Researcher: The target is a DUF1801 domain-containing protein from the Bacteroidota/Chlorobiota group, possibly just one domain of it: MNYSKAVSDYINFAPSDQFEILETLRKLIHTNVKNVSEAIKWNMPVFSNPKNFCYLQSTKNHVTLGFYNPERINDSANLLEGTGKVMKHVKIKSKDEINTELFSKWLKIVSS

The starting binder is a 122-residue nanobody: QVQLQESGGGLVQAGGSLRLSCAASGTIISTSNVGWYRQAPGKERELVAGINVLGGLRYADSVKGRFTISRDNAKNTVYLQMNSLKPEDTAVYYCAVLRYPSGEDSKYYYYWGQGTQVTVSS

Where does it sit?

Modeller: The site spans a helical stretch of the target bearing Ala6, Asp9, Tyr10 and Phe13, plus the segments Ile40 to Asn43 and Ser58 to Lys60. Numbering is sequential along each chain, with no antibody scheme. All structures and outcomes here come from comparing computed predictions, not from measurement.

Researcher: Weaker or stronger: the binder with Y110F, in CDR3?

Modeller: Stronger, as predicted, so it is kept. Tyr110 lies against the target's Asp9 and hydrogen-bonds to it. Phenylalanine keeps the contact without the hydroxyl, and the binder's Tyr108 bonds to Asp9 instead, which may suit the loop better. The binder's Asn52 loses a hydrogen bond to target Ser58.

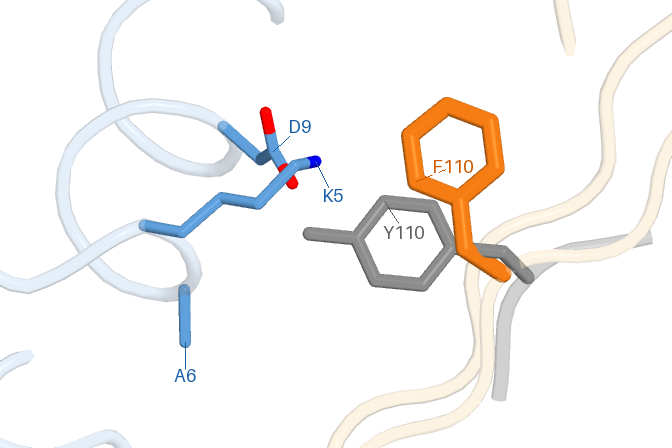
Y110F, with the old side chain gray, the new one orange, and target Lys5, Ala6 and Asp9 blue. In every panel, a dashed line is a polar contact in that particular model; only those that persist from model to model count as bonds in the text.

Researcher: Is the binder worse than the best design so far after Y100R and P101N, both in CDR3?

Modeller: Yes, it is predicted to bind far worse. Tyr100 touches target Tyr10, Ile40 and Asn43 and bonds to Tyr10's backbone, while Pro101 meets Ile40 and pairs backbones with Asn43. This candidate cannot be placed reliably. Flexible polar residues may suit that largely hydrophobic patch poorly, but neither replacement can be blamed alone.

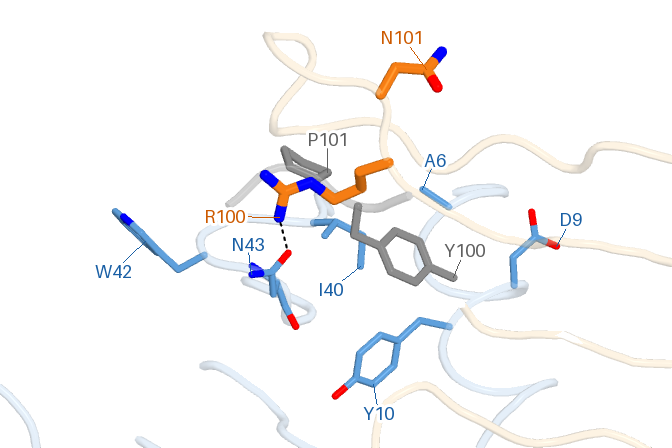
Y100R and P101N with target Tyr10, Ile40, Trp42 and Asn43.

Researcher: Is the candidate with G50S in CDR2 and L98W in CDR3 a poorer binder?

Modeller: Yes, a far poorer one in the prediction. Gly50 only grazes target Phe13, and Leu98 rests on Asp9 and Phe13. Both replacements add bulk near that ring, so crowding is plausible, though there is no dependable structure to show it.

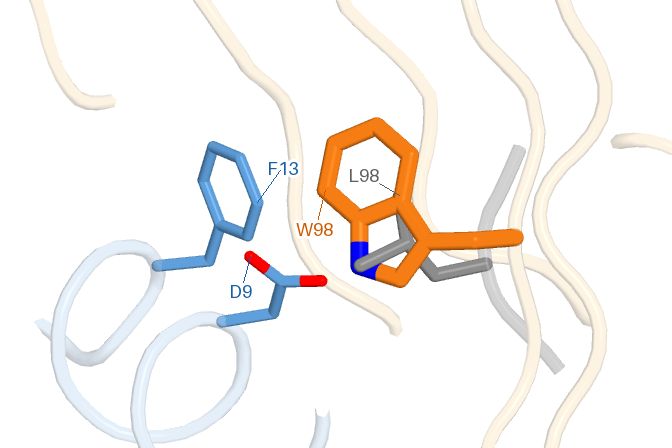
L98W with target Asp9 and Phe13.

Researcher: Weaker or stronger: the binder with Y100V?

Modeller: Neither, by prediction, so Tyr100 stays. Valine still reaches target Ile40 and Asn43 but gives up Tyr10. Elsewhere, binder Phe110 gains target Phe13, and binder Glu104 loses a salt bridge to Lys41. A smaller hydrophobic side chain appears sufficient here.

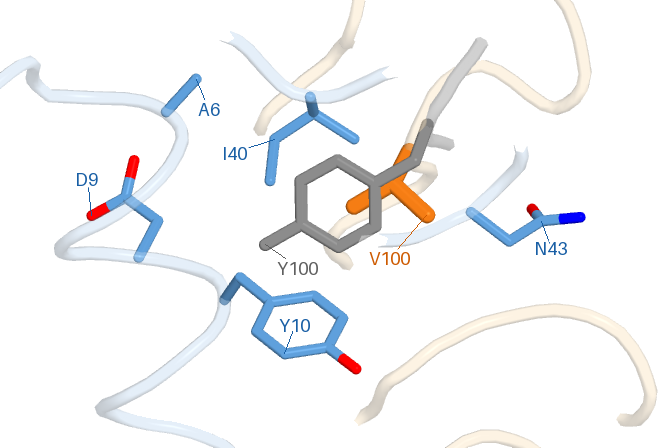
Y100V with target Tyr10, Ile40 and Asn43.

Researcher: Is the binder worse after N33M, in CDR1?

Modeller: No, it is expected to bind better, and this becomes the best design so far. Asn33 touches only target Phe13, whereas methionine reaches Tyr10 too. Its long nonpolar chain probably suits the two rings. Binder Tyr100 also gains contact and a hydrogen bond with target Ala6, while binder Leu57 and Tyr59 lose their bonds to Ser16.

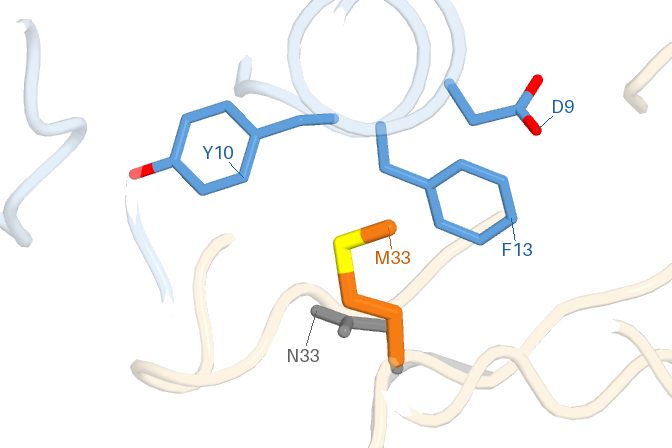
N33M with target Asp9, Tyr10 and Phe13.

Researcher: Is the candidate with Y108F, in CDR3, a poorer binder?

Modeller: Yes, poorer as modelled, so it is dropped. The ring still lies on target Ala6, but without its hydroxyl it cannot hydrogen-bond to Asp9, which may explain the cost. Binder Arg58 and Tyr100 also let go of target Phe19 and Ala6, respectively.

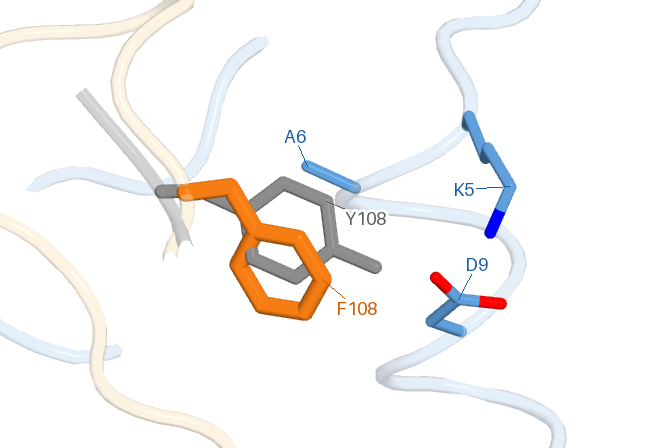
Y108F with target Lys5, Ala6 and Asp9.

Researcher: Weaker or stronger: the binder with G50S alone?

Modeller: Far weaker, the prediction says. Serine presses on target Phe13, which glycine merely brushes, and the binder's Leu47 and Arg58 both lose that ring. Even a small side chain seems to displace more useful contacts, so Gly50 stays.

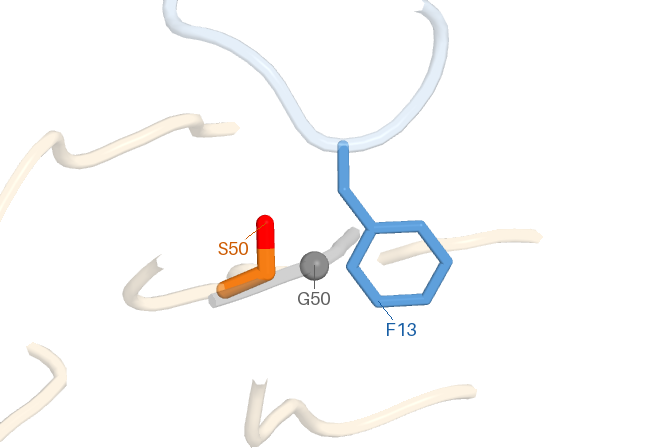
G50S with target Phe13.

Researcher: Is the binder worse after G103S, in CDR3?

Modeller: No, its computed binding is about the same, and glycine is retained. Either residue makes a backbone hydrogen bond to the backbone of target Trp42, which presumably explains why adding a small side chain matters little.

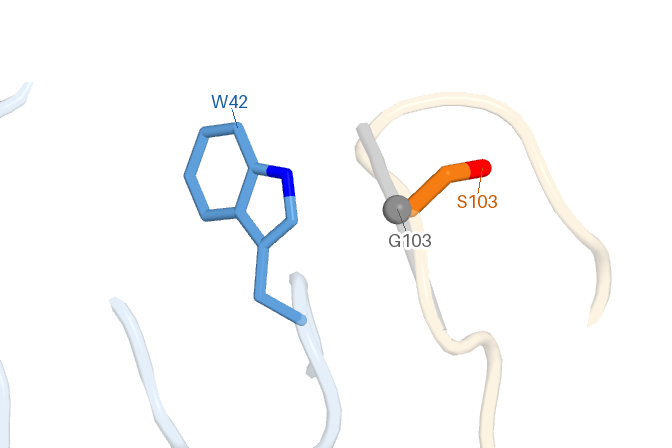
G103S with target Trp42.

Researcher: Is the candidate with L54A in CDR2 and E104P in CDR3 a poorer binder?

Modeller: No, it is predicted to be a far better binder, and both replacements carry forward. Alanine keeps leucine's contact with target Thr59. Proline keeps glutamate's contact with target Trp42 but forfeits the Lys41 salt bridge, and binder Arg58 loses its bond to the backbone of Asn12. These contacts don't explain the gain. Proline may stiffen the loop in a useful shape, but the two effects cannot be separated.

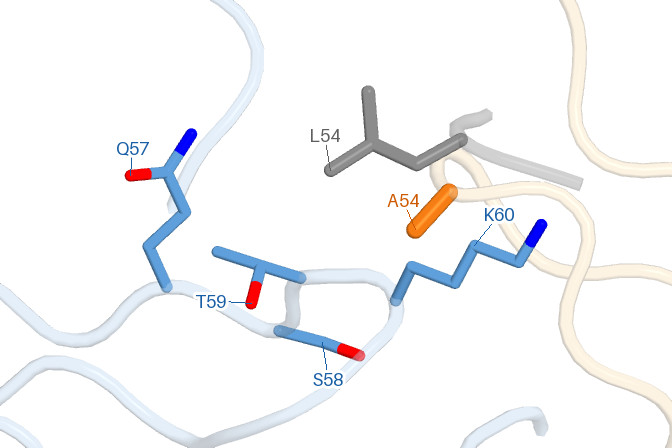
L54A with target Gln57, Ser58, Thr59 and Lys60.

Researcher: Weaker or stronger: the binder with A54T and G56T, both in CDR2?

Modeller: Far weaker in the prediction, so neither is kept. Thr54 touches target Lys60 as well as Thr59, and Thr56 settles on Pro15, which glycine hardly reaches. However, binder Met33 loses target Tyr10, and binder Asn52 loses its bond to Ser58, present again in the best design so far. The branched side chains may together nudge the binder out of position.

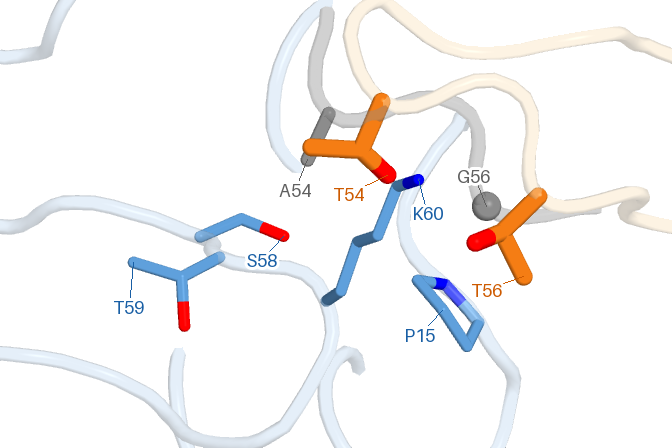
A54T and G56T with target Pro15, Ser58, Thr59 and Lys60.

Researcher: Is the binder worse after P104I?

Modeller: Yes, it is modelled to bind worse, so proline stays. Pro104 rests against target Trp42, while isoleucine finds no lasting partner. Binder Pro101 also loses its backbone bond to target Asn43, consistent with proline at 104 helping to shape the loop.

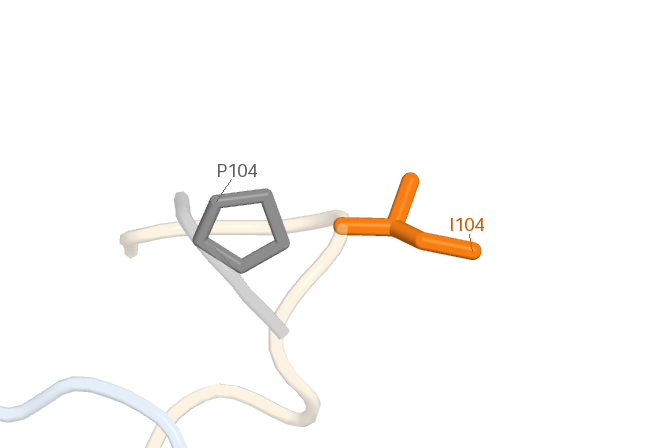
P104I, with the old binder laid onto the new pose and no target residue near enough to draw.

Researcher: Is the candidate with N52D, in CDR2, a poorer binder?

Modeller: Yes, far poorer by prediction. Asn52 touches target Phe13 and hydrogen-bonds to Ser58, but with aspartate no trustworthy arrangement emerges. The two are similar in size, so the likely trouble is the added charge or the loss of the amide's hydrogen-bond donor.

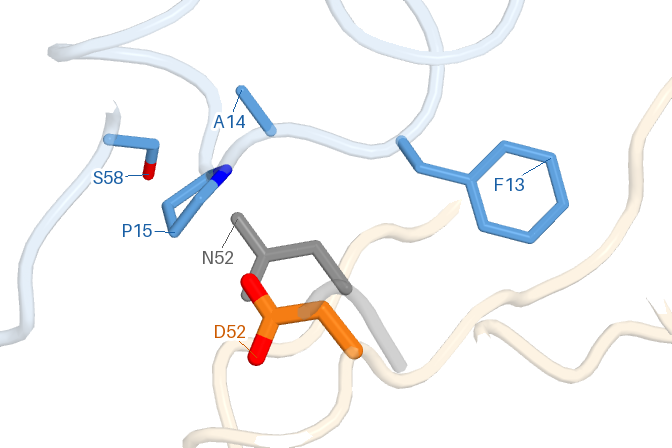
N52D laid onto the earlier design's pose, with target Phe13, Ala14, Pro15 and Ser58.

Researcher: Weaker or stronger: the binder with N52K and P104V?

Modeller: Far weaker, as computed, and its position on the target is uncertain. Lysine puts a long, charged chain where asparagine meets target Phe13 and Ser58, and valine removes the proline ring lying on Trp42. Either or both could be responsible.

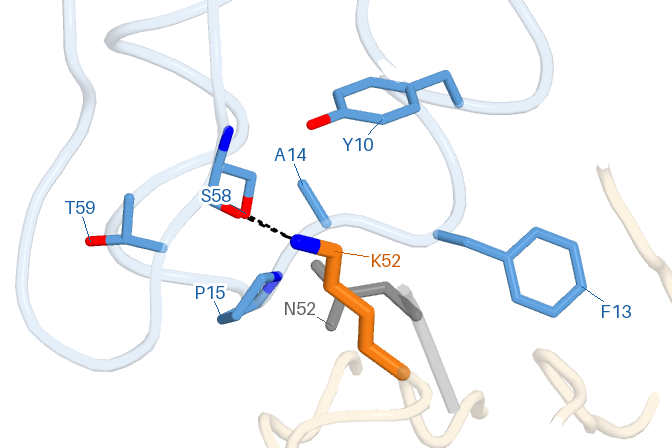
N52K with target Tyr10, Phe13, Ser58 and Thr59.

Researcher: Is the binder worse after G50L?

Modeller: Yes, it is expected to bind far worse, and no reliable complex results. Leucine might seem a natural partner for target Phe13, but both it and polar serine fare badly in place of glycine. That suggests a lack of room, whatever the chemistry.

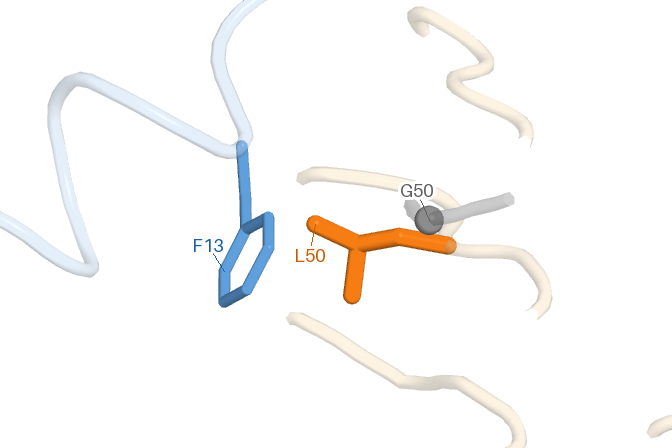
G50L with target Phe13.

Researcher: Is the F110T candidate a poorer binder?

Modeller: No, an equivalent one in the prediction, and Phe110 stays. Threonine gives up the ring's contact with target Asp9 and makes no steady one of its own, while binder Met33 picks up Asp9. The ring seems dispensable, so the earlier gain here may owe more to removing tyrosine's hydroxyl.

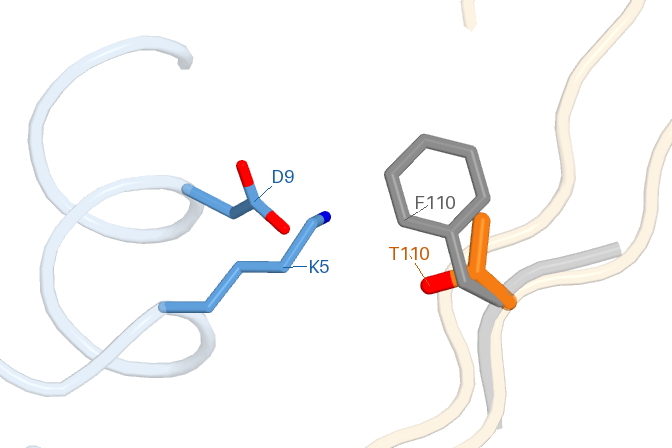
F110T with target Lys5 and Asp9.

Researcher: Weaker or stronger: the binder with V34G in CDR1 and S106K in CDR3?

Modeller: Far weaker, as modelled. Position 34 skims target Phe13 before and after. Ser106 brushes target Ala39 and Ile40, and lysine only Ile40. Such faint contacts don't account for the drop. Losing valine may loosen the nanobody's own fold, though lysine could contribute too.

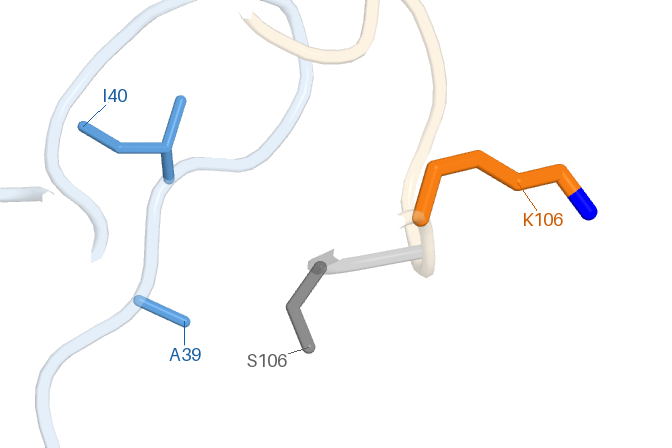
S106K with target Ala39 and Ile40.

Researcher: Is the binder worse after G35S, in CDR1?

Modeller: Yes, its predicted binding is far worse. Glycine scarcely meets target Phe13, whereas serine leans on it, and the binder's Leu47 and Asn52 lose the ring. As at position 50, glycine probably leaves space that Phe13 needs.

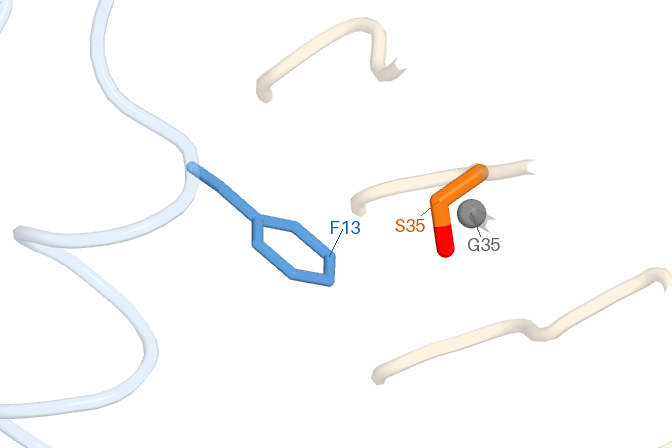
G35S with target Phe13.

Researcher: Which design is best overall?

Modeller: The one carrying N33M, L54A, E104P and Y110F, which has a confidently modelled interface and is predicted to bind far better than the start: QVQLQESGGGLVQAGGSLRLSCAASGTIISTSMVGWYRQAPGKERELVAGINVAGGLRYADSVKGRFTISRDNAKNTVYLQMNSLKPEDTAVYYCAVLRYPSGPDSKYYFYWGQGTQVTVSS

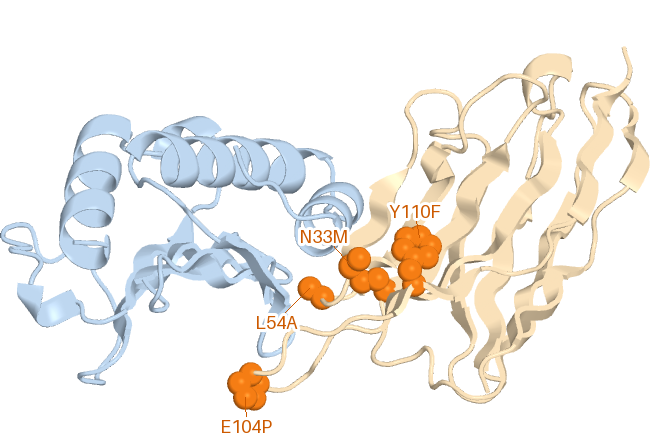
The final complex, with the target pale blue, the binder pale orange and the side chains that differ from the start as orange spheres.

Researcher: What does this target want from a binder?

Modeller: The predictions favor a close-fitting pocket for the target's Phe13, lined by the binder's Met33, Asn52, Arg58 and Leu98 and its framework residues Tyr37 and Leu47. Within it, they favor glycines at 35 and 50, a long nonpolar residue at 33 that also reaches target Tyr10, and a neutral amide at 52 facing target Ser58.

In CDR3, they favor tyrosine or valine at 100 beside Pro101 over target Ile40, with backbone bonds from 101 and 103 to target Asn43 and Trp42. Proline is preferred at 104, and its pairing with a small alanine at 54 in CDR2 gives the largest predicted gain. Tyrosine does better than phenylalanine at 108, although its bond to target Asp9 is not evident in the final complex, while 110 accepts phenylalanine or threonine.

They argue against side chains at 35 or 50 and charge at 52, and against the pairs Y100R with P101N, A54T with G56T, and V34G with S106K. A new contact with the target's Phe13 appears to be a poor trade when it pushes other binder residues off the ring.